# A minibinder against a tail protein

The target was a tail protein, or possibly one domain of it, with this sequence: MENMKLALMKRIREKVPQIVTIDEDYGQLEVEEDQYPVVFPAVLINADGTEWKTLNAGQPAIQRGDASFTIKLAIDCYDDTHIGSTTEDRILERDALNEEVFNAIQGFRIKSASSAISRVREREYSIGGGLKVYETTFSYGSKWAAANSRQ

The starting design was a helical minibinder of 92 residues: GEDARDLRDPRGMRRILDAFRRVRTEEEFRRFVRRLRRAMRGQDDEAVARLAIALPYHARRRSRAFGERVLRALAEIIDDRDLVRDLRRVVQ

This is the structural model for those sequences.
Amino acid sequence: MENMKLALMKRIREKVPQIVTIDEDYGQLEVEEDQYPVVFPAVLINADGTEWKTLNAGQPAIQRGDASFTIKLAIDCYDDTHIGSTTEDRILERDALNEEVFNAIQGFRIKSASSAISRVREREYSIGGGLKVYETTFSYGSKWAAANSRQ
Amino acid sequence: GEDARDLRDPRGMRRILDAFRRVRTEEEFRRFVRRLRRAMRGQDDEAVARLAIALPYHARRRSRAFGERVLRALAEIIDDRDLVRDLRRVVQ
Repeated sequence: MENMKLALMKRIREKVPQIVTIDEDYGQLEVEEDQYPVVFPAVLINADGTEWKTLNAGQPAIQRGDASFTIKLAIDCYDDTHIGSTTEDRILERDALNEEVFNAIQGFRIKSASSAISRVREREYSIGGGLKVYETTFSYGSKWAAANSRQ
Repeated sequence: GEDARDLRDPRGMRRILDAFRRVRTEEEFRRFVRRLRRAMRGQDDEAVARLAIALPYHARRRSRAFGERVLRALAEIIDDRDLVRDLRRVVQ
């Protein structure tokens, strides 16, 4: 079964070359602002879990799951604003980078999945040290089948 | 800066990028490039790739021209011609 995080990391690396750090989310942004162990722009990936249902009561041979994950695109807003840049330009560039990340993921199908990935929720916020975070939750269908059963 | 392990440490690399953002003059830029060349010597490929993406990305946010200038400097430092070619997408 293909690992979801590794598949996403490969996909984002290929489609969005501007992302410096692509990593699992283990709380790198939940430290003091001068201690972030991350080079920006960064994408951090958290597996939110899977809810499984057995389709064959008695001797389960097939399960289906609703899986979700959350990505954080963290972008430092710290720029030299007196050289060639406006507030509007910076907003549009950050939004454009987030759209590139979204486009890399939306509709992508992990080999082991029963459906393509789709967005279910998004929000954005700021954190200390002048960082903008775009947080997007995606879902996809998962499946599991016993050996000798159909896929 | 000049410690090879600083480039593998994300916090060390962030400090380098903070210094880069403060570069204002041509003399400061040339001095930074000399430091960069020394810092990249003998580094592992992952650290080189991260810094090679980050510098033109942040330069591009100041201007396209500065992004292109940084890319030209990196092309003189980095032997991997495929990496340099791929970095053009970062400054577009």

The site consisted largely of two target loops, one carrying Pro17, Gln18 and Val20, the other running from Tyr36 to Pro41, with Asp76 on a nearby strand. The binder's helix 4 lay across both loops, helix 2 met the second loop and Asp76, and helix 6 reached Pro17. All structures and changes in binding described here were computed, and none was measured in the laboratory.

## Helix 4 and its neighbours

The first candidate carried phenylalanine in place of the binder's Ala54 and aspartate in place of its Arg61. Ala54 had rested against target Val20, while Arg61 lay near the like charge of target Arg94. According to the prediction, the pair made the binder much worse at holding the target, and the starting design remained the best design so far. No reliable binding arrangement emerged. A phenyl ring may have been too large for the space beside Val20, but the two mutations could not be judged separately.

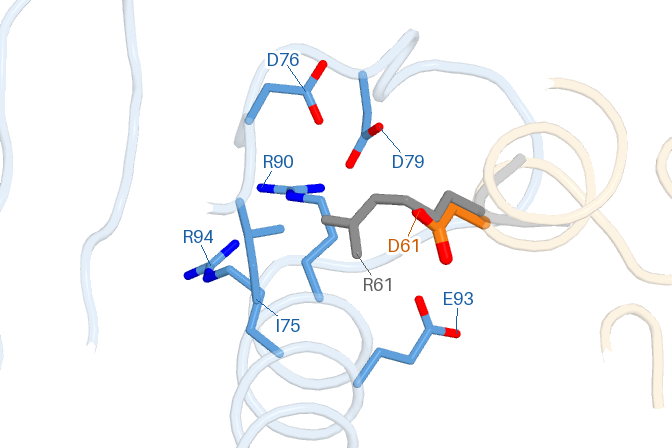
Aspartate in place of Arg61, overlaid on the earlier pose near target Arg90, Glu93 and Arg94, with the old side chain gray, the new one orange and target residues blue. The close-ups each come from a single predicted structure, whose polar contacts are dashed; the text follows the consensus of the predictions, so the two can differ.

The next candidate had glycine in place of Ala54, the neighbour of target Val20, and leucine in place of Arg60, which had no lasting contact with the target. The combination appeared highly detrimental to predicted binding and was set aside. The model could not place this binder with confidence. Glycine removes a methyl group and tends to loosen a helix, so position 54 may need a small side chain, although the leucine could also have been responsible.

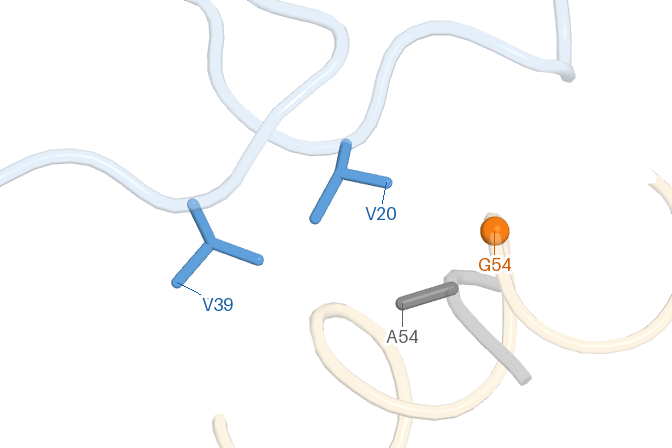
Glycine in place of Ala54, overlaid on the earlier pose beside target Val20 and Val39.

Tryptophan was then put in place of both Arg61, near target Arg94, and Arg89, which lay against target Pro17. In the model, these mutations appeared to impair binding severely, and neither was kept. The position of the binder became uncertain. Two flexible, charged side chains had given way to bulky rings, and either exchange might have been poorly accommodated.

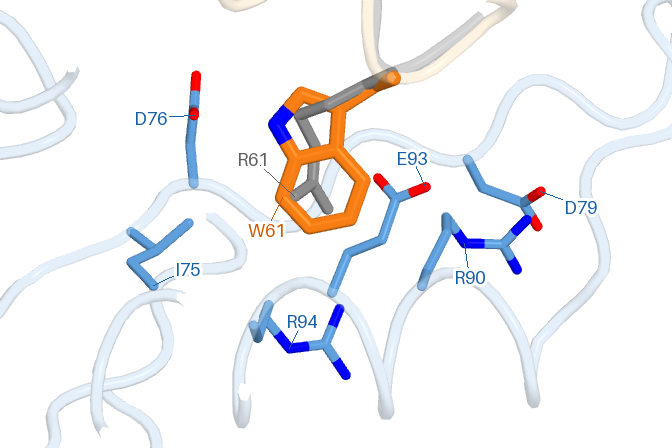
Tryptophan in place of Arg61, with target Asp76, Arg90, Glu93 and Arg94.

On helix 2, alanine was tried in place of Leu17, which only grazed target Val39. This variant was predicted to lose much of its affinity, so the leucine stayed. No dependable complex was obtained. Such a marginal contact hardly explained the loss, and the leucine may instead have helped hold the binder's own helices together.

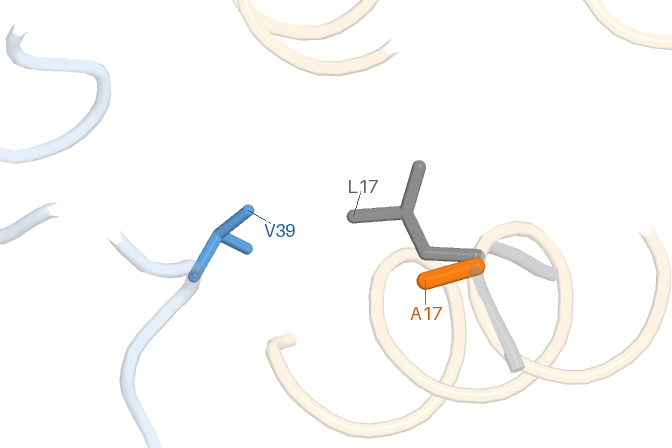
Alanine in place of Leu17, overlaid on the earlier pose beside target Val39.

Back on helix 4, glutamate was put in place of Arg60, a residue without a regular partner on the target. The binder bearing it was predicted to engage the target far less tightly than the best design so far, and was dropped. Its placement was uncertain, and direct contacts offered no explanation. Both candidates that replaced Arg60 had removed a positive charge, which may have mattered near acidic target residues such as Glu93 or within the binder itself.

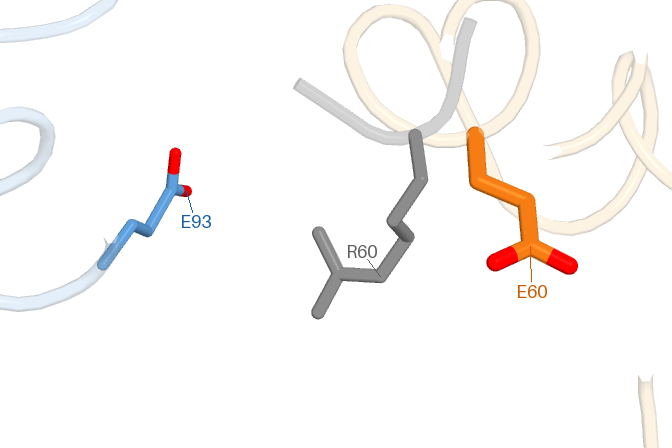
Glutamate in place of Arg60, with target Glu93.

## The contacts with the target's Pro17 and Pro37

Another candidate had histidine in place of Arg89, the helix 6 residue lying against target Pro17. According to the prediction, it made the binder worse at holding the target, and the arginine was retained. The histidine still touched Pro17, so that contact alone was apparently not enough. The greater reach or positive charge of arginine probably contributed as well.

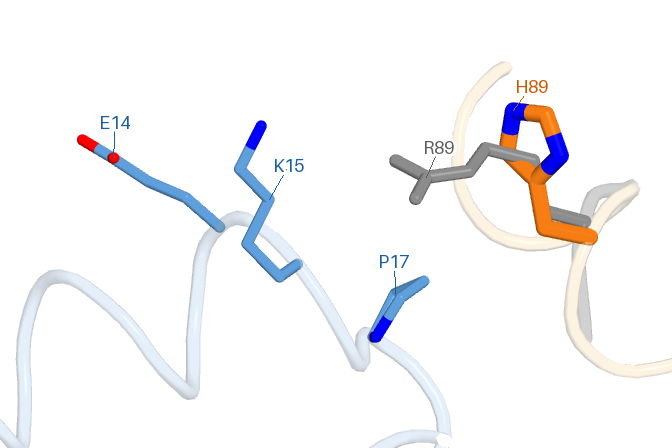
Histidine in place of Arg89, with target Glu14, Lys15 and Pro17.

On helix 2, phenylalanine was put in place of Arg11, which had leaned on target Pro37. The mutation appeared detrimental to computed binding and was not adopted. The model gave no trustworthy arrangement for the complex. Aromatic rings often stack well on proline, but this part of the loop also carries Asp34 and Gln35, and may have been better served by a flexible, polar side chain.

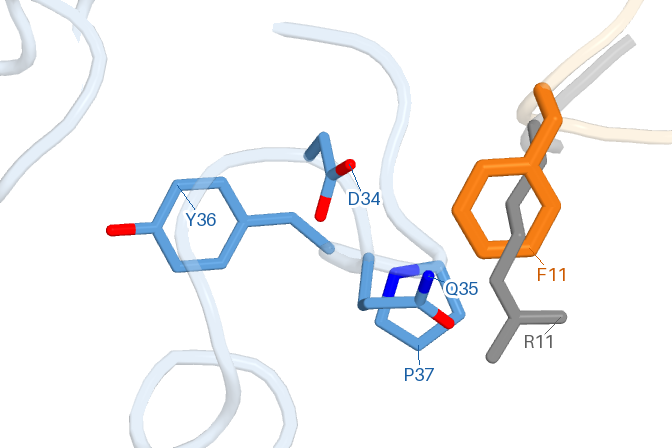
Phenylalanine in place of Arg11, with target Asp34, Gln35, Tyr36 and Pro37.

## The middle of helix 4 and the strand at Asp76

The following candidate combined serine in place of Arg21 with leucine in place of Tyr57. Arg21 had formed a salt bridge with target Asp76, and Tyr57 had nestled against target Gln18 and Pro41. Together the mutations appeared to impair modelled binding greatly, and both were discarded. The binder could no longer be positioned reliably. A charge pair and an aromatic contact had been removed at once, leaving the share of each unknown.

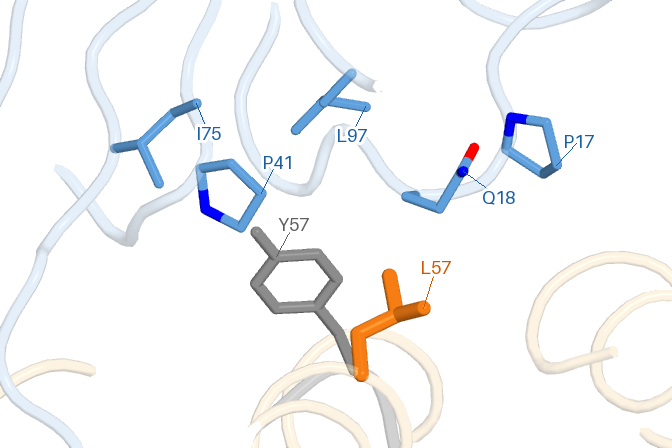
Leucine in place of Tyr57, overlaid on the earlier pose near target Gln18, Pro41 and Leu97.

Arginine was next tried in place of Tyr57, the ring adjoining target Gln18 and Pro41. The variant was expected to lose a great deal of affinity and went no further. No convincing complex was found. Arginine is long enough for the position, but it probably brought a charge into a partly nonpolar spot that suited a broad, neutral ring.

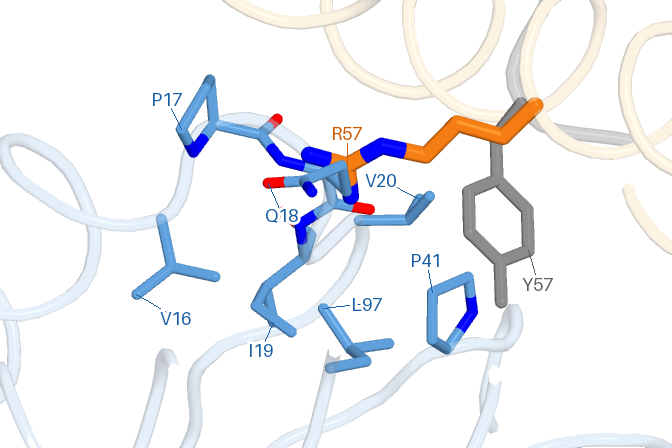
Arginine in place of Tyr57, overlaid on the earlier pose near target Gln18, Val20 and Pro41.

One helical turn away, histidine was put in place of Ile53, which had pressed against target Gln18 and Val20. The binder bearing it was computed to engage the target much less tightly than the best design so far, so the isoleucine remained. The arrangement of the two proteins was left in doubt. A polar imidazole was probably a poor substitute for branched hydrocarbon against a valine.

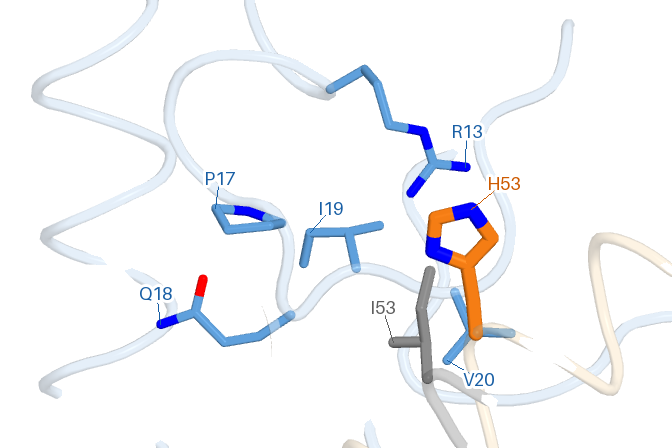
Histidine in place of Ile53, with target Pro17, Gln18 and Val20.

Leucine in place of Tyr57 was then examined alone, again altering the contact with target Gln18 and Pro41. According to the prediction, it made the binder far worse at holding the target, and it too was set aside. No reliable placement resulted. Hydrophobicity alone evidently did not replace the tyrosine, whose flat ring and reach may both have mattered. Because the leucine sufficed for a large loss, the earlier pairing said little about Arg21.

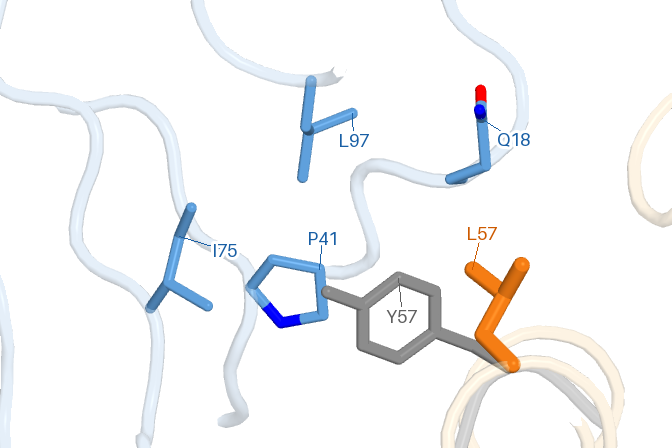
Leucine in place of Tyr57, overlaid on the earlier pose near target Gln18, Pro41, Ile75 and Leu97.

At the adjacent position, tyrosine was put in place of His58, which had formed a hydrogen bond to the backbone of target Phe40. The mutation appeared beneficial to predicted binding, and this candidate became the best design so far. Tyr58 kept the bond to Phe40, and it also lay against target Asp76 and hydrogen-bonded to it. Elsewhere, the binder's Arg24 gained a hydrogen bond to target Thr81. The longer side chain probably helped by linking the loop to the strand without giving up the original contact.

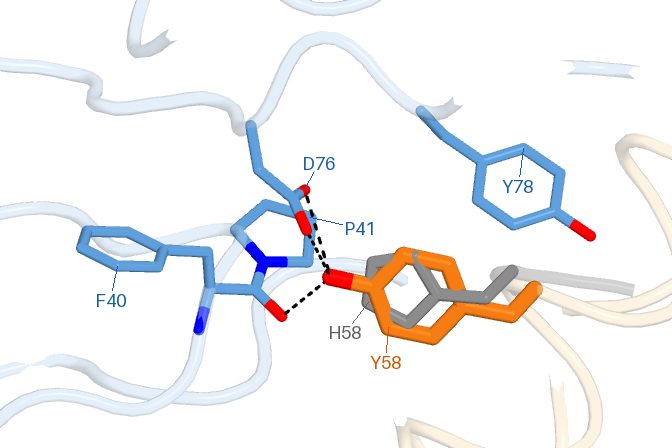
Tyrosine in place of His58, with target Phe40, Pro41, Asp76 and Tyr78.

With Tyr58 carried forward, the next candidate added histidine in place of Tyr57 and alanine in place of Gly67. Tyr57 had adjoined target Gln18 and Pro41, whereas Gly67, on helix 5, had no persistent target contact. The pair appeared to impair computed binding heavily and was not kept. The model was unsure where the binder sat. A smaller, more polar ring may have filled the tyrosine's space poorly, in keeping with the other replacements there, though the alanine might also have disturbed the fold.

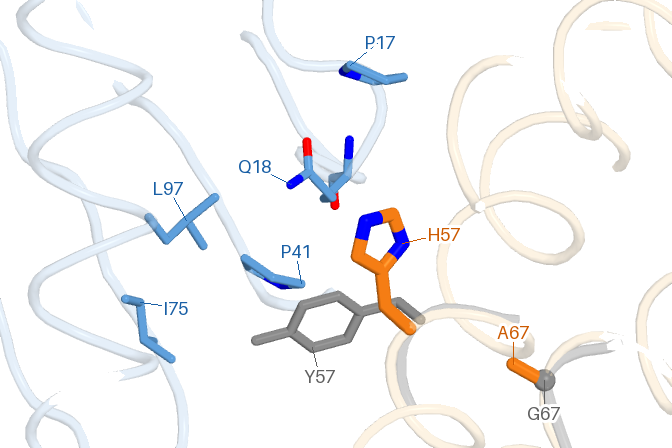
Histidine in place of Tyr57 and alanine in place of Gly67, overlaid on the earlier pose, with target Gln18, Pro41 and Leu97.

## The polar borders and the target backbone

Aspartate was then tried in place of Arg89. In the best design so far, this arginine both touched target Pro17 and hydrogen-bonded to the backbone of target Glu14. The variant was predicted to lose much of its affinity, and Arg89 was again retained. No credible complex emerged. Aspartate is short and cannot donate a hydrogen bond to a backbone carbonyl, which, with the histidine result, suggested a need for a long, positively charged donor.

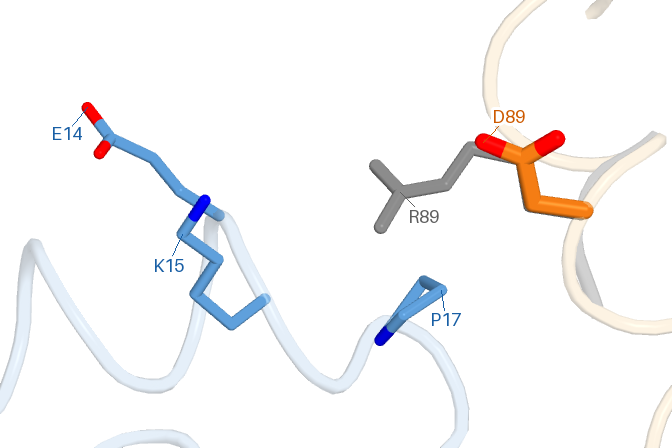
Aspartate in place of Arg89, overlaid on the earlier pose near target Glu14, Lys15 and Pro17.

On helix 2, histidine was put in place of Arg14, which had hydrogen-bonded to the backbone of target Tyr36 and lain along target Val39 and Phe40. The binder bearing it was predicted to engage the target less tightly than the best design so far, and was passed over. His14 bonded to the backbone of target Val38 instead, the contacts with Val39 and Phe40 disappeared, and the binder's Arg24 lost its bond to target Thr81. The shorter side chain apparently could not cover as much of the loop.

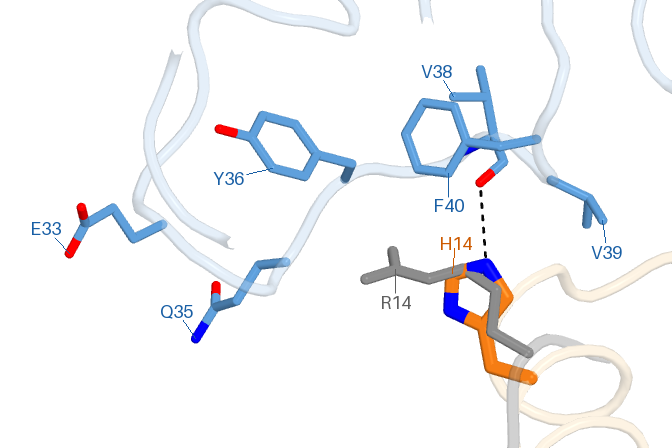
Histidine in place of Arg14, with target Tyr36, Val38, Val39 and Phe40.

Methionine was tried in place of Arg61, which in the best design so far formed a salt bridge with target Glu93. According to the prediction, this made the binder much worse at holding the target, so the arginine stayed. The complex could not be modelled with confidence. Methionine preserves much of the length but none of the charge, pointing to the salt bridge as the likely loss. The earlier aspartate and tryptophan candidates, although each had a second mutation, fitted this reading.

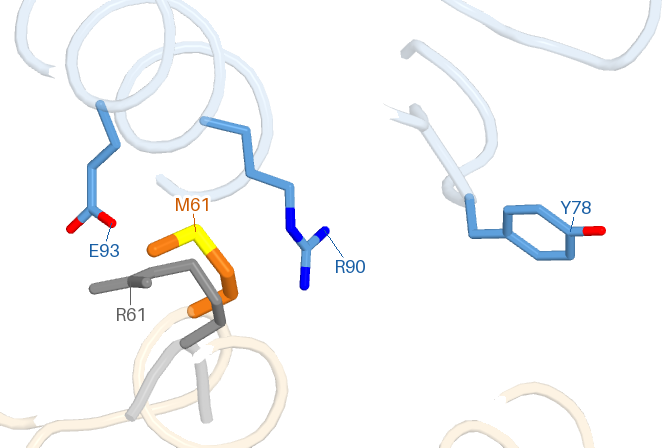
Methionine in place of Arg61, with target Tyr78, Arg90 and Glu93.

A further candidate carried glutamate in place of Asp44, in a binder loop, and histidine in place of Asp86, on helix 6. Neither aspartate had made a consistent contact with the target. The pair appeared beneficial to modelled binding, and this became the best design so far. Glu44 remained without a regular partner, while His86 settled against target Pro17 and hydrogen-bonded to its backbone. That made the histidine the likelier contributor, but neither mutation was tested alone.

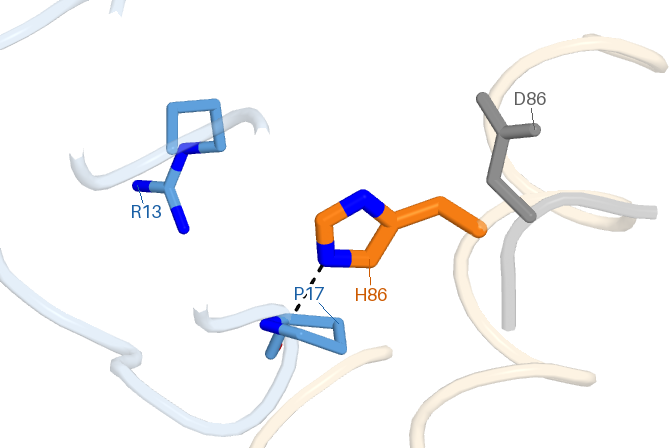
Histidine in place of Asp86, with target Arg13 and Pro17.

## The complete interface

The best design overall carried Glu44, Tyr58 and His86. It was predicted to bind far better than the starting design, with a confidently modelled interface, and had this sequence: GEDARDLRDPRGMRRILDAFRRVRTEEEFRRFVRRLRRAMRGQEDEAVARLAIALPYYARRRSRAFGERVLRALAEIIDDRDLVRHLRRVVQ

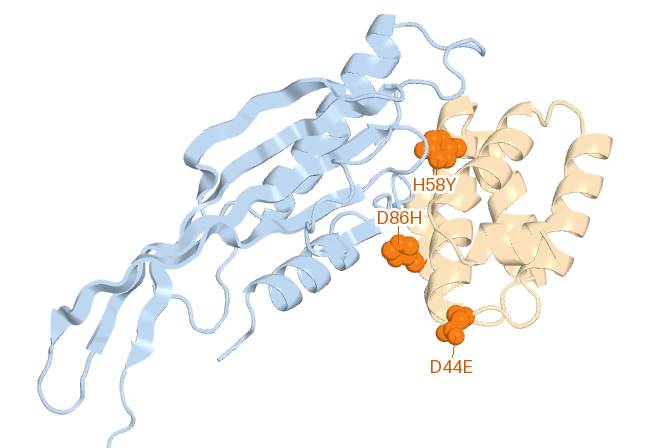
The whole final complex, with the target pale blue, the binder pale orange and the side chains that differ from the start as orange spheres.

The predictions favored a closely fitted, largely nonpolar centre on helix 4. The binder's Ile53 and Ala54 covered target Val20, and its Tyr57 met target Gln18 and Pro41. Position 53 suited a branched hydrophobic side chain and position 57 the tyrosine ring, while the case for a small residue at 54 rested only on paired mutations. At 58, tyrosine was preferred to histidine. It bonded to the target's Phe40 backbone, although its extra contact with Asp76 was not seen in the final model.

Around this centre, the predictions favored side chains able to reach the target's backbone and acidic groups. The binder's Arg14 bonded to the backbone of target Tyr36, Arg89 to that of Glu14, and His86 to that of Pro17. Its Arg61 paired with target Glu93 despite the nearby target Arg90, and its Arg21 paired with target Asp76, though that bridge was never tested alone.

The changes to avoid, on this computed evidence, were shortening or neutralizing the arginines at binder positions 14, 61 and 89, putting phenylalanine at 11 or histidine at 53, and replacing Tyr57. The binder's Leu17 and Arg60 were also best left in place, even though they had little or no direct contact with the target.